# Mutations in a helical minibinder against a CBS domain-containing protein

The most distinctive feature of this site is a methionine on a target helix, a flexible, greasy side chain with acidic residues close by. A binder here has to satisfy oil and negative charge almost side by side. The target is a CBS domain-containing protein from a Chloroflexota bacterium, and the sequence shown may be one domain of it.

Target sequence: MNAADLMSGEMAVVDVATSVADAAKLMQSQNTGCLVVVERGTLAGIITERDMVLGCLIDGHTSWQCQVYRHMTILNEAANPQTDIGDALLIMMDNEVSYLPVVHDNGSVLGLLYAEDLSRAIEQDDDPIAVMDGDLISI

Starting binder sequence, 64 residues: DDILEILEEALRYAKNPSLRRFLERFRERLKRNGDDPVIRVFIKIVRIIARKIRRRRRRRRRRQ

Computed backbone of the complex, before any changes:
């Protein structure tokens, strides 16, 4: 089981220069607290409601004066379509995030993995843990 | 069940290097800060893993 099997291709995307106010409106309309941030079509980062609220309040900026890039999280790693679920979990844990972008080799964003979706897939499939950990059951 | 007890049981029976590395890093993160929202999602995942270990161990005992 790999990233391509479990990713959501329906994700909300904004440009790095998008205002925090417009990003917040998009989060509301899409019922999401997380946006993928792109620059010229490639992954630039991820921004959450928490990032915007805390970042803008601490800086004293209004939501219309503040752009997404100021407060987005820049991830040092992303998944590719062939990244297995175990490696995806490690990347998320190491970066202290519950989400992980899936990118093409050219940097374009293909989808987004959510840790909650991974947990549901692990629970429902008798084989993902056994395949990911050949020794979980036996020798 | 206490998450530390569950974790130590999983580490006792996990042989796969990637699974062991994940569980060991989870243990380190739990000791450092056990209440952050991200760690809560990983707590769920570890509980699922441990439950699957217990079920498969029970099935083996019944067949033997």
């Amino acid at each position: 089981m790999n990233a391509a099997d479990l990713m959501s291709g329906e994700m909300a995307v904004v440009d790095v220069a998008t205002s925090v106010a417009d990003a917040a409106k998009l989060m509301q309309s899409q019922n999401t607290g997380c946006l993928v941030v792109v620059e010229r079509g490639t992954l630039a980062g991820i921004i959450t409601e928490r990032d915007m609220v805390l970042g803008c309040l601490i800086d004293g900026h209004t939501s219309w004066q503040c752009q997404v890039y100021r407060h987005m999280t820049i991830l040092n790693e992303a998944a590719n379509p062939q990244t297995d679920i175990g490696d995806a979990l490690l990347i998320m844990m190491d970066n202290e995030v519950s989400y992980l972008p899936v990118v093409h080799d050219n940097g374009s964003v293909l989808g987004l993995l959510y840790a909650e979706d991974l947990s549901r897939a692990i629970e429902q499939d008798d084989d993902p843990i056994a395949v990911m950990d050949g020794d979980l059951i036996s020798i | 069940d206490d998450i530390l007890e569950i974790l130590e049981e999983a580490l006792r029976y996990a042989k796969n290097p990637s699974l062991r590395r994940f569980l060991e890093r989870f243990r380190e993160r739990l000791k450092r800060n056990g209440d952050d929202p991200v760690i809560r999602v990983f707590i769920k995942i570890v509980r699922i893993i441990a439950r699957k270990i217990r079920r498969r161990r029970r099935r083996r005992r019944r067949r033997q």

The methionine is M93. Around it lie target residues L89, L90 and M92, with D94 and E96 at the edge. Further along, the target offers S119, I122 and E123 on a helix, then a loop running from D125 to D135 that mixes acids with I129, A130, V131 and M132. In the starting design, binder helix 2 lays F22 and F26 against M93 and places R25 and R29 near D94 and E96. Binder helix 3 covers the S119 to E123 stretch and reaches the loop.

Structures and outcomes alike are computed, not measured: the binding effects described are plausible, but they are only predictions. Each round is compared with the incumbent, the best design so far, which at first is the starting design.

## Round 1: V38T

V38T, at the start of binder helix 3, is predicted to strengthen binding, and it becomes the incumbent. V38 sits against target E96 and V97; T38 rests on V97 and S98. Elsewhere, binder S18 gains an H-bond to D84 and R25 reaches L90, while binder D36 comes close to the like-charged E96. Threonine is nearly valine's size but carries a hydroxyl, which may suit this partly polar edge better.

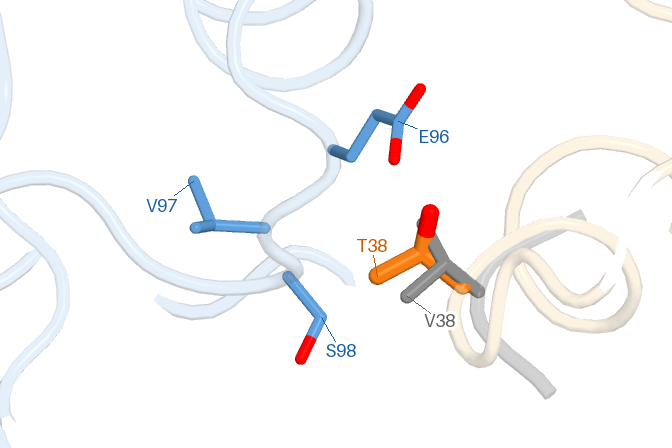
Close-up of V38T near target residues E96, V97 and S98, with the old side chain in gray, the new one in orange and the target's residues in blue. Dashes in these pictures mark polar contacts in a single prediction; the discussion ignores those that don't recur across predictions.

## Round 2: F26Y and R32Y

The pair F26Y and R32Y, both on binder helix 2, is predicted to weaken binding, so the incumbent stays. Y26 still lies against target M93, as F26 does. R32 forms a salt bridge with E96, whereas Y32 has no steady contact. One possible reason is that tyrosine's added hydroxyl is less at home beside M93, but the round cannot separate the two mutations.

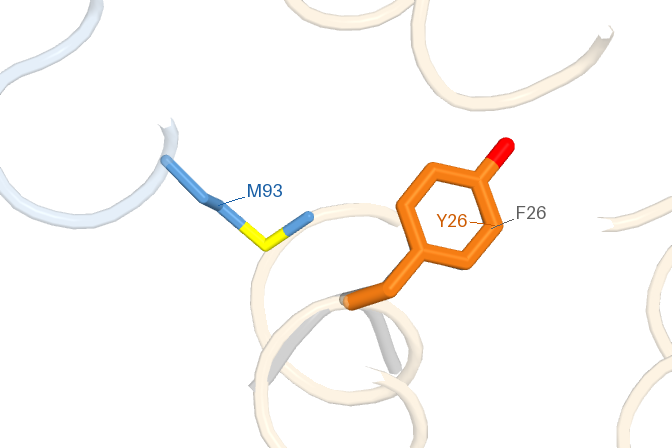
Close-up of F26Y at target residue M93.

## Round 3: R29K

R29K, on binder helix 2, is predicted to be harmless but no improvement, and the incumbent is kept. R29 makes an H-bond to the backbone of target M93 and packs against M93 and E96; K29 keeps only the M93 packing. N16 and R32 also lose contacts with D133 and E96, while S18 gains D87 and F22 gains L90. Lysine preserves the positive charge in an acidic neighborhood, which may be why so little changes.

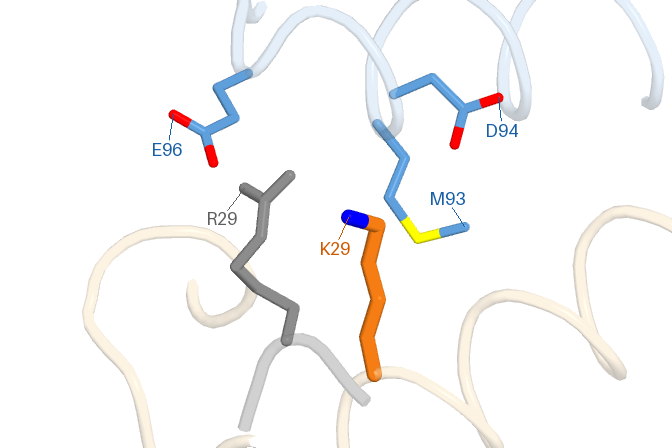
Close-up of R29K near target residues M93, D94 and E96.

## Round 4: R21Q and R25Q

With R21Q and R25Q together on helix 2, the binder is less likely to bind, by the model, and the incumbent holds. R21 pairs with target D87 and R25 with D94, both through salt bridges. Q21 retains only packing against L90; Q25 touches L90 and makes an H-bond to D94, but no longer packs against M93. Glutamine is neutral, so weaker attraction to the two aspartates is a likely reason, though the share of each mutation is unknown.

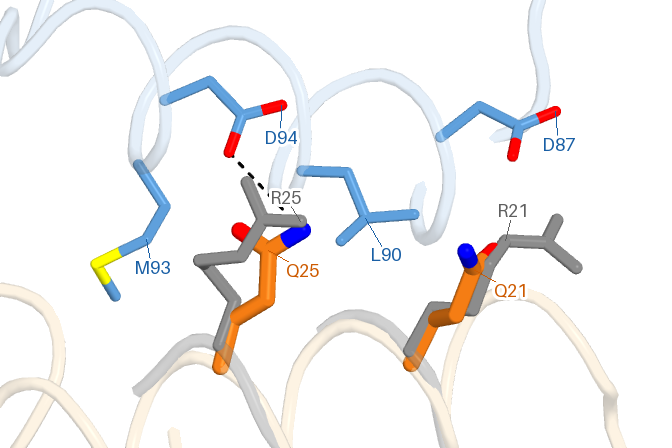
Close-up of R21Q and R25Q near target residues D87, L90, M93 and D94.

## Round 5: L19K and R32I

L19K and R32I, again on helix 2, are strongly disfavored by the calculation as a pair, and the incumbent is unchanged. L19 packs against target M132, and R32 bridges to E96. For the mutant, the model does not place either new side chain reliably, so its contacts cannot be read. Putting a charged lysine where an oily leucine meets methionine may contribute, but R32I changes at the same time.

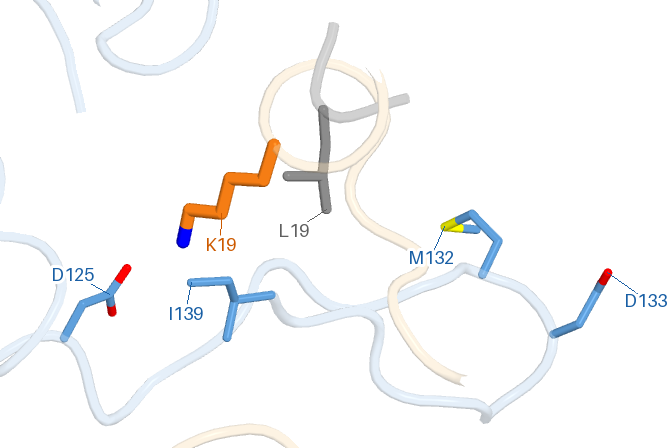
Close-up of L19K near target residues D125, M132, D133 and I139.

## Round 6: L4I

L4I, on binder helix 1, leaves predicted binding about where it was, and the incumbent remains. Neither L4 nor I4 has a steady contact with the target. The only change noted is that N16 no longer packs against D133. Leucine and isoleucine are equally greasy and alike in size, so a neutral result away from the interface is unsurprising.

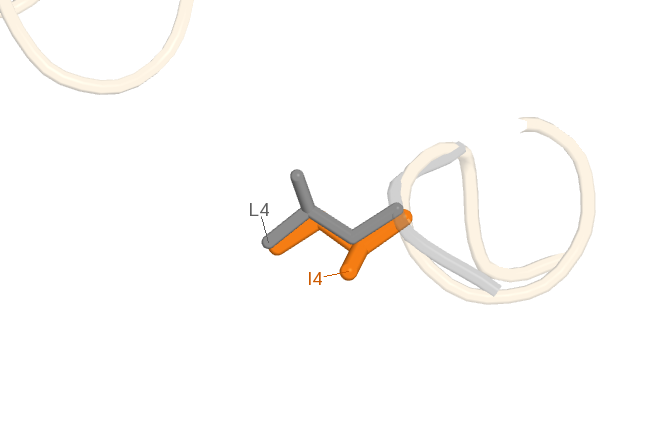
Close-up of L4I, with no target residue close enough to be drawn.

## Round 7: F22V

F22V, in the middle of helix 2, is predicted to be harmful, and the incumbent stays in place. F22 lies against target L89 and M93; V22 reaches L90 and M93 instead. S18 also loses its contacts with D84 and G86, and R21 its salt bridge with D87. Valine is smaller and has no aromatic ring, so it probably fills this greasy patch less well. Here the mutation stands alone, and the loss can be assigned to it.

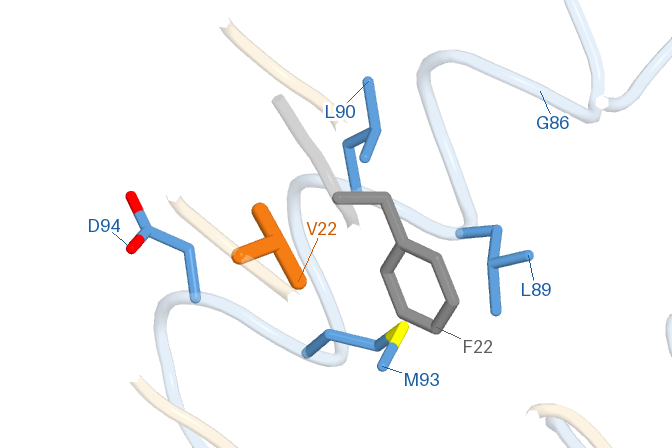
Close-up of F22V near target residues G86, L89, L90, M93 and D94.

## Round 8: F22Y and R25E

The combination of F22Y and R25E is predicted to weaken binding badly, and the incumbent is retained. Before the change, F22 covers target L89 and M93, while R25 packs against L90 and M93 and forms a salt bridge with D94. Afterwards neither side chain has a trustworthy placement. Glutamate beside D94 would set negative against negative, a plausible cause, but F22Y may share in the damage.

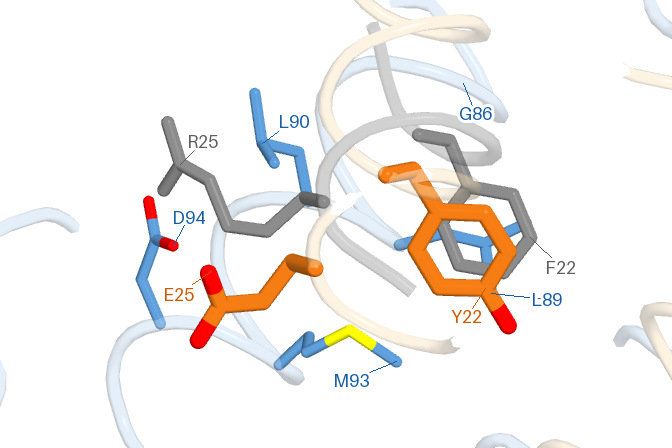
Close-up of F22Y and R25E near target residues G86, L89, L90, M93 and D94.

## Round 9: F26Y and R29Q

F26Y and R29Q together are disfavored by the calculation, leaving the incumbent as it was. Y26 keeps its contact with target M93. Q29 only grazes M93 and E96, where R29 packs against both and makes an H-bond to the backbone of M93. R32 also loses its salt bridge with E96, and N16 its contact with D133. Loss of positive charge at position 29 may matter, but F26Y is not isolated from it.

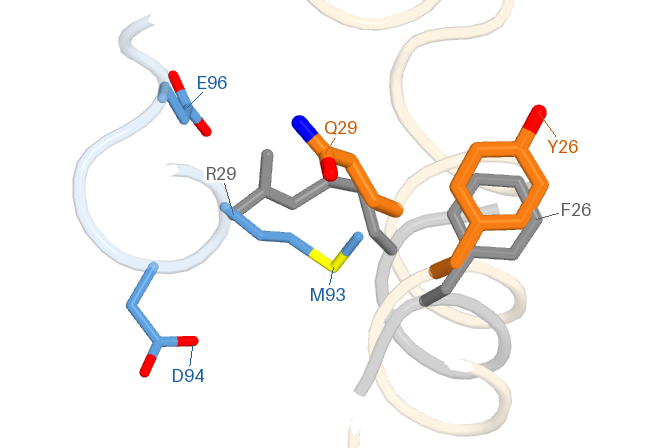
Close-up of F26Y and R29Q near target residues M93, D94 and E96.

## Round 10: R32Y and R56K

Joining R32Y on helix 2 to R56K on helix 3 is predicted to make no real difference, and the incumbent stands. R32 gives up its salt bridge with target E96, and Y32 finds no steady replacement. R56 packs against L136, while K56 turns to P128. The R32 salt bridge may therefore be worth little, unless R56K offsets its loss.

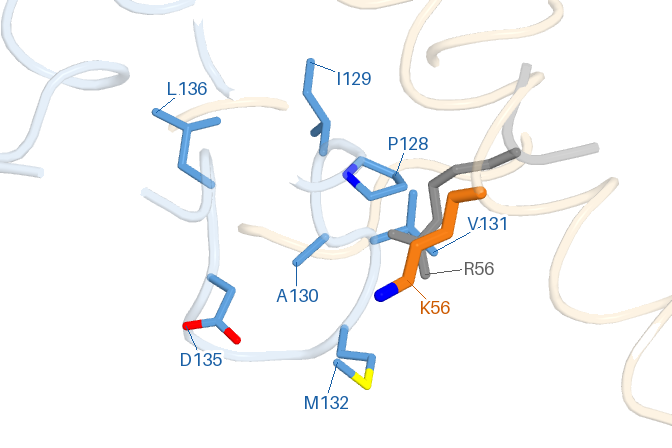
Close-up of R56K near target residues P128, I129, A130, V131, M132, D135 and L136.

## Round 11: D36Y and K44R

D36Y, in the loop before helix 3, and K44R, on that helix, come out level with the incumbent, which is kept. D36 sits near the like-charged target E96; Y36 packs against it instead. R44 keeps the salt bridge K44 has with E116, as expected when the charge is unchanged. K15 gains G134 and S18 gains D87, but R21 loses L90 and R32 loses E96. These mixed shifts do not explain the level result with any certainty.

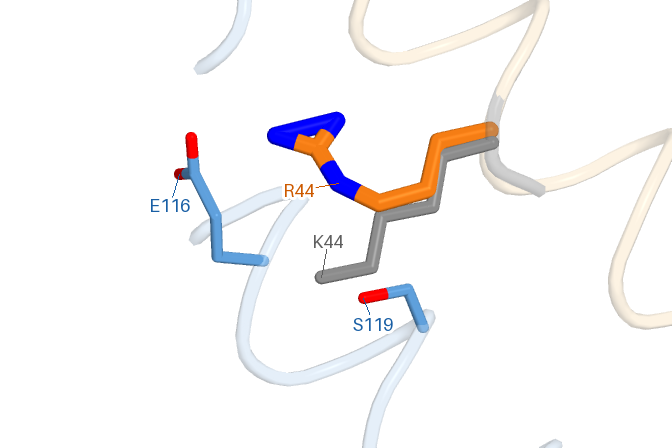
Close-up of K44R near target residues E116 and S119.

## Round 12: R32G and I49L

R32G and I49L are predicted to be harmless as a pair, without displacing the incumbent. G32 has no side chain to reach target E96. On helix 3, I49 packs against M132, while L49 only brushes I122. S18 loses its H-bond to D84 as well. Contacts fall away, yet the prediction holds steady, and the contacts do not show why.

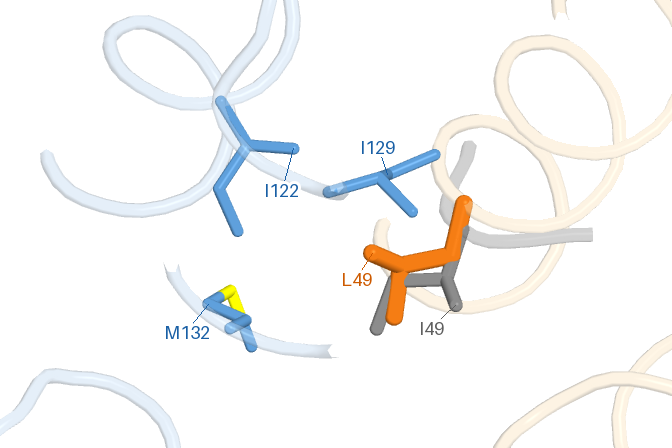
Close-up of I49L near target residues I122, I129 and M132.

## Round 13: I45L and I48M

I45L and I48M, one turn apart on helix 3, make the design less likely to bind, by the model, so the incumbent is not replaced. I45 touches target L89 and S119, but L45 touches only L89. M48 keeps I122 and E123 and adds S119. Nearby, V41 loses A115 and K44 its salt bridge with E116; R32 also lets go of E96. Changed side-chain shape may disturb the fit here, but neither mutation can be singled out.

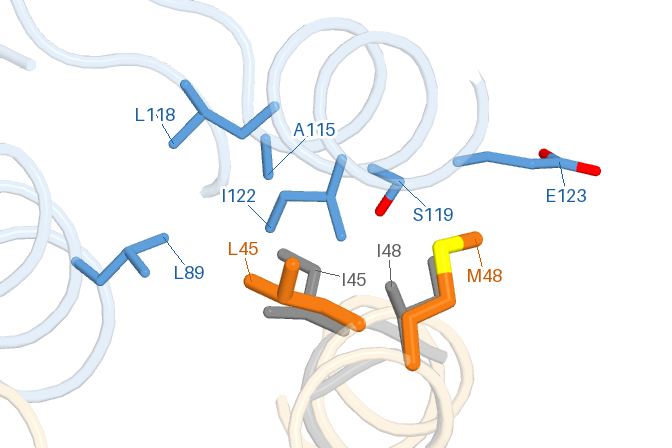
Close-up of I45L and I48M near target residues L89, A115, L118, S119, I122 and E123.

## Round 14: A14N and K15A

A14N and K15A, in the loop between helices 1 and 2, are together predicted to be helpful, and the double mutant becomes the incumbent. K15 has a salt bridge with target D135. A15 gives that up, but its backbone H-bonds with the backbone of A130, and it packs against A130 and M132. N14 lightly touches I129, A130 and M132. The pose shifts: R56 gains V131 and an H-bond to the backbone of I129, while N16, R21 and R29 each lose a packing contact. Alanine's small size may allow the closer approach, though A14N could also contribute.

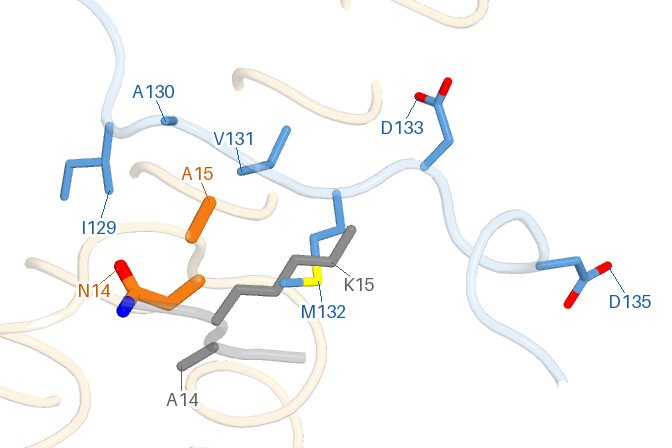
Close-up of A14N and K15A near target residues I129, A130, V131, M132, D133 and D135.

## Round 15: R29D and R60F

R29D on helix 2 and R60F on helix 3 are predicted to weaken binding as a pair, and the incumbent survives. R29 has a salt bridge with target E96 and an H-bond to the backbone of M93; D29 merely packs against M93. R60 has a salt bridge with D133 and an H-bond to the backbone of V131; F60 keeps only V131 packing. Losing two positive charges beside acids, and adding a negative one, is a likely reason, with the shares unresolved.

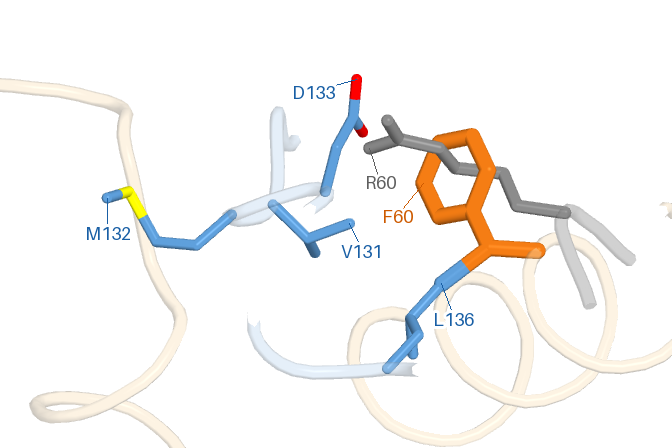
Close-up of R60F near target residues V131, M132, D133 and L136.

## Round 16: V41I and R57V

V41I and R57V, both on helix 3, are favored by the calculation as a pair, and they enter the incumbent. V41 only skims target A115, while I41 packs against E116. R57 makes slight contact with V131; V57 packs against it properly. A15 gains V131 too, though I48 loses S119. Matching one greasy valine with another may help, but V41I arrives at the same time.

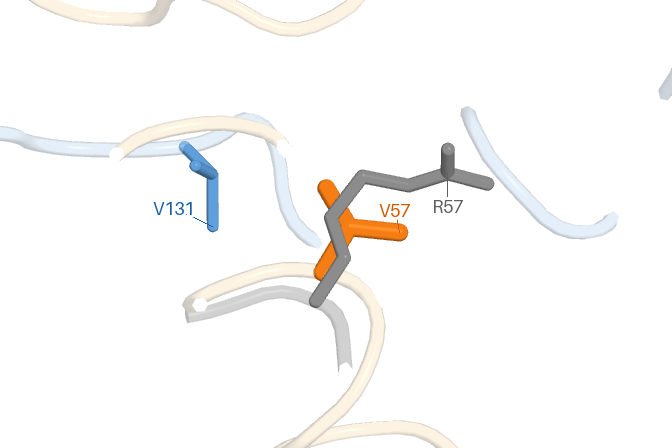
Close-up of R57V at target residue V131.

## Round 17: R51P and K52I

R51P and K52I, neighbors on helix 3, are predicted to be severely harmful together, and the incumbent is untouched. R51 has a salt bridge with target E123; P51 has no steady contact. K52 has a salt bridge with D126 and H-bonds to the backbone of I122, E123 and D125, whereas I52 only packs against P128 and I129. The pose shifts, and Y13 and A15 lose their backbone H-bonds with M132 and A130. Proline tends to disrupt helices, a plausible cause, but the lost lysine charge may count as well.

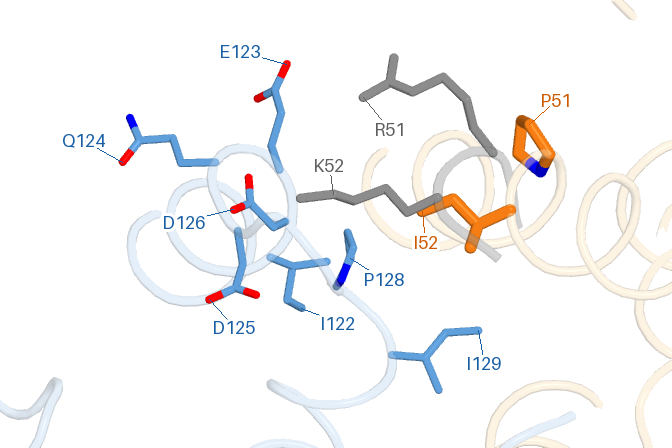
Close-up of R51P and K52I near target residues I122, E123, Q124, D125, D126, P128 and I129.

## Round 18: I45T and R56A

I45T and R56A, on helix 3, are predicted to strengthen binding together, and they are carried forward as the new incumbent. T45 keeps I45's packing against target L89 and adds an H-bond to S119. R56 packs against D126 and V131 and makes H-bonds to the backbone of D126 and I129; A56 retains only V131. K44 and K52 lose salt bridges with E116 and D126, while I48 regains S119. Threonine's hydroxyl offers S119 a polar partner, a possible gain that R56A leaves unproven.

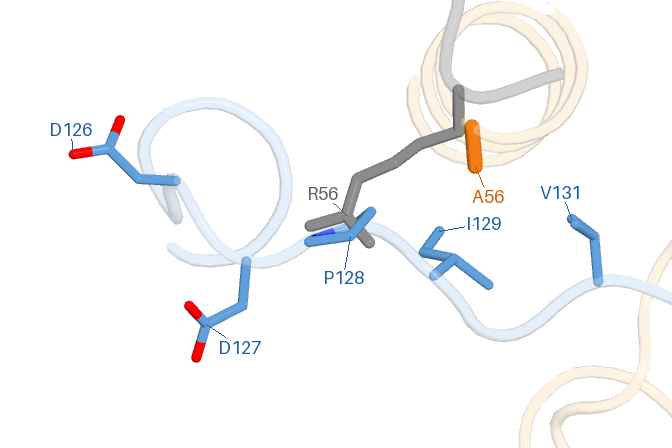
Close-up of R56A near target residues D126, D127, P128, I129 and V131.

## Round 19: R29K on the new background

R29K, tried again on the changed background, is predicted to be neutral, and the incumbent is retained. R29 packs against target M93 and has a salt bridge with E96; K29 keeps the packing but not the salt bridge. As both side chains are positive, general attraction to the acidic edge may persist.

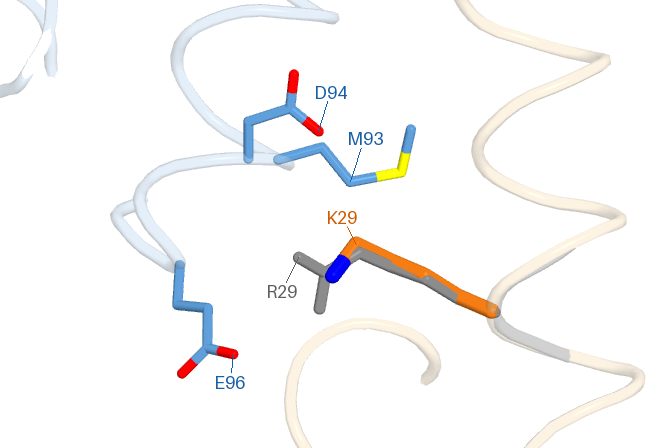
Close-up of R29K near target residues M93, D94 and E96.

## The overall best design

The best design is the incumbent from round 18, carrying V38T, A14N, K15A, V41I, R57V, I45T and R56A. It is predicted to bind far better than the starting design, and its modelled interface is confident.

Final binder sequence: DDILEILEEALRYNANPSLRRFLERFRERLKRNGDDPTIRIFIKTVRIIARKIRRAVRRRRRRQ

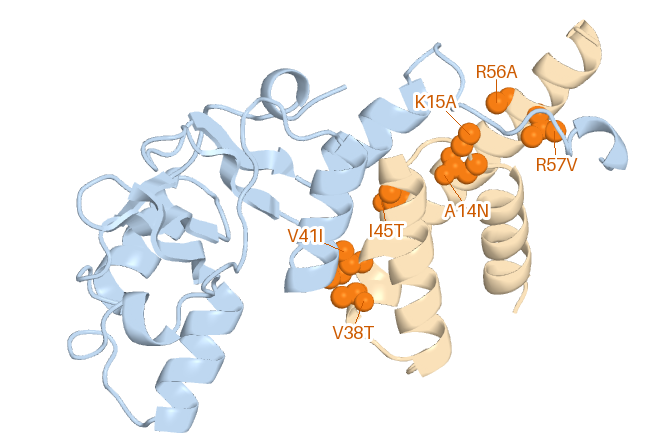
The whole final complex, with the target in pale blue, the binder in pale orange and the side chains that differ from the start as orange spheres.

## What this target wants from a binder

The predictions favor a greasy center with a positive rim. On binder helix 2, F22 and F26 cover target M93. Phenylalanine at 22 is the better supported, since valine alone is predicted to be harmful; tyrosine at 26 appears only in losing pairs. Around them, R21, R25 and R29 face D87, D94 and E96. Position 29 accepts lysine, while neutral or negative replacements along this rim appear only in weaker designs, always with a companion mutation. R32 looks more expendable, as two pairs that remove its charge come out level.

On helix 3, threonine is favored at 38, where it was tested alone, and at 45 as part of a pair. R51 and K52 serve the acidic stretch from E123 to D125, and replacing both is predicted to be costly. Near V131, small or greasy side chains at 56 and 57 belong to improved pairs, as does alanine at 15 beside A130. R60, by contrast, faces D133, and a positive charge seems to suit it.

What to avoid, on these predictions, is acid facing the target's acids, a shrunken side chain at 22, and proline within helix 3. Where mutations came in pairs, these remain leads to test singly.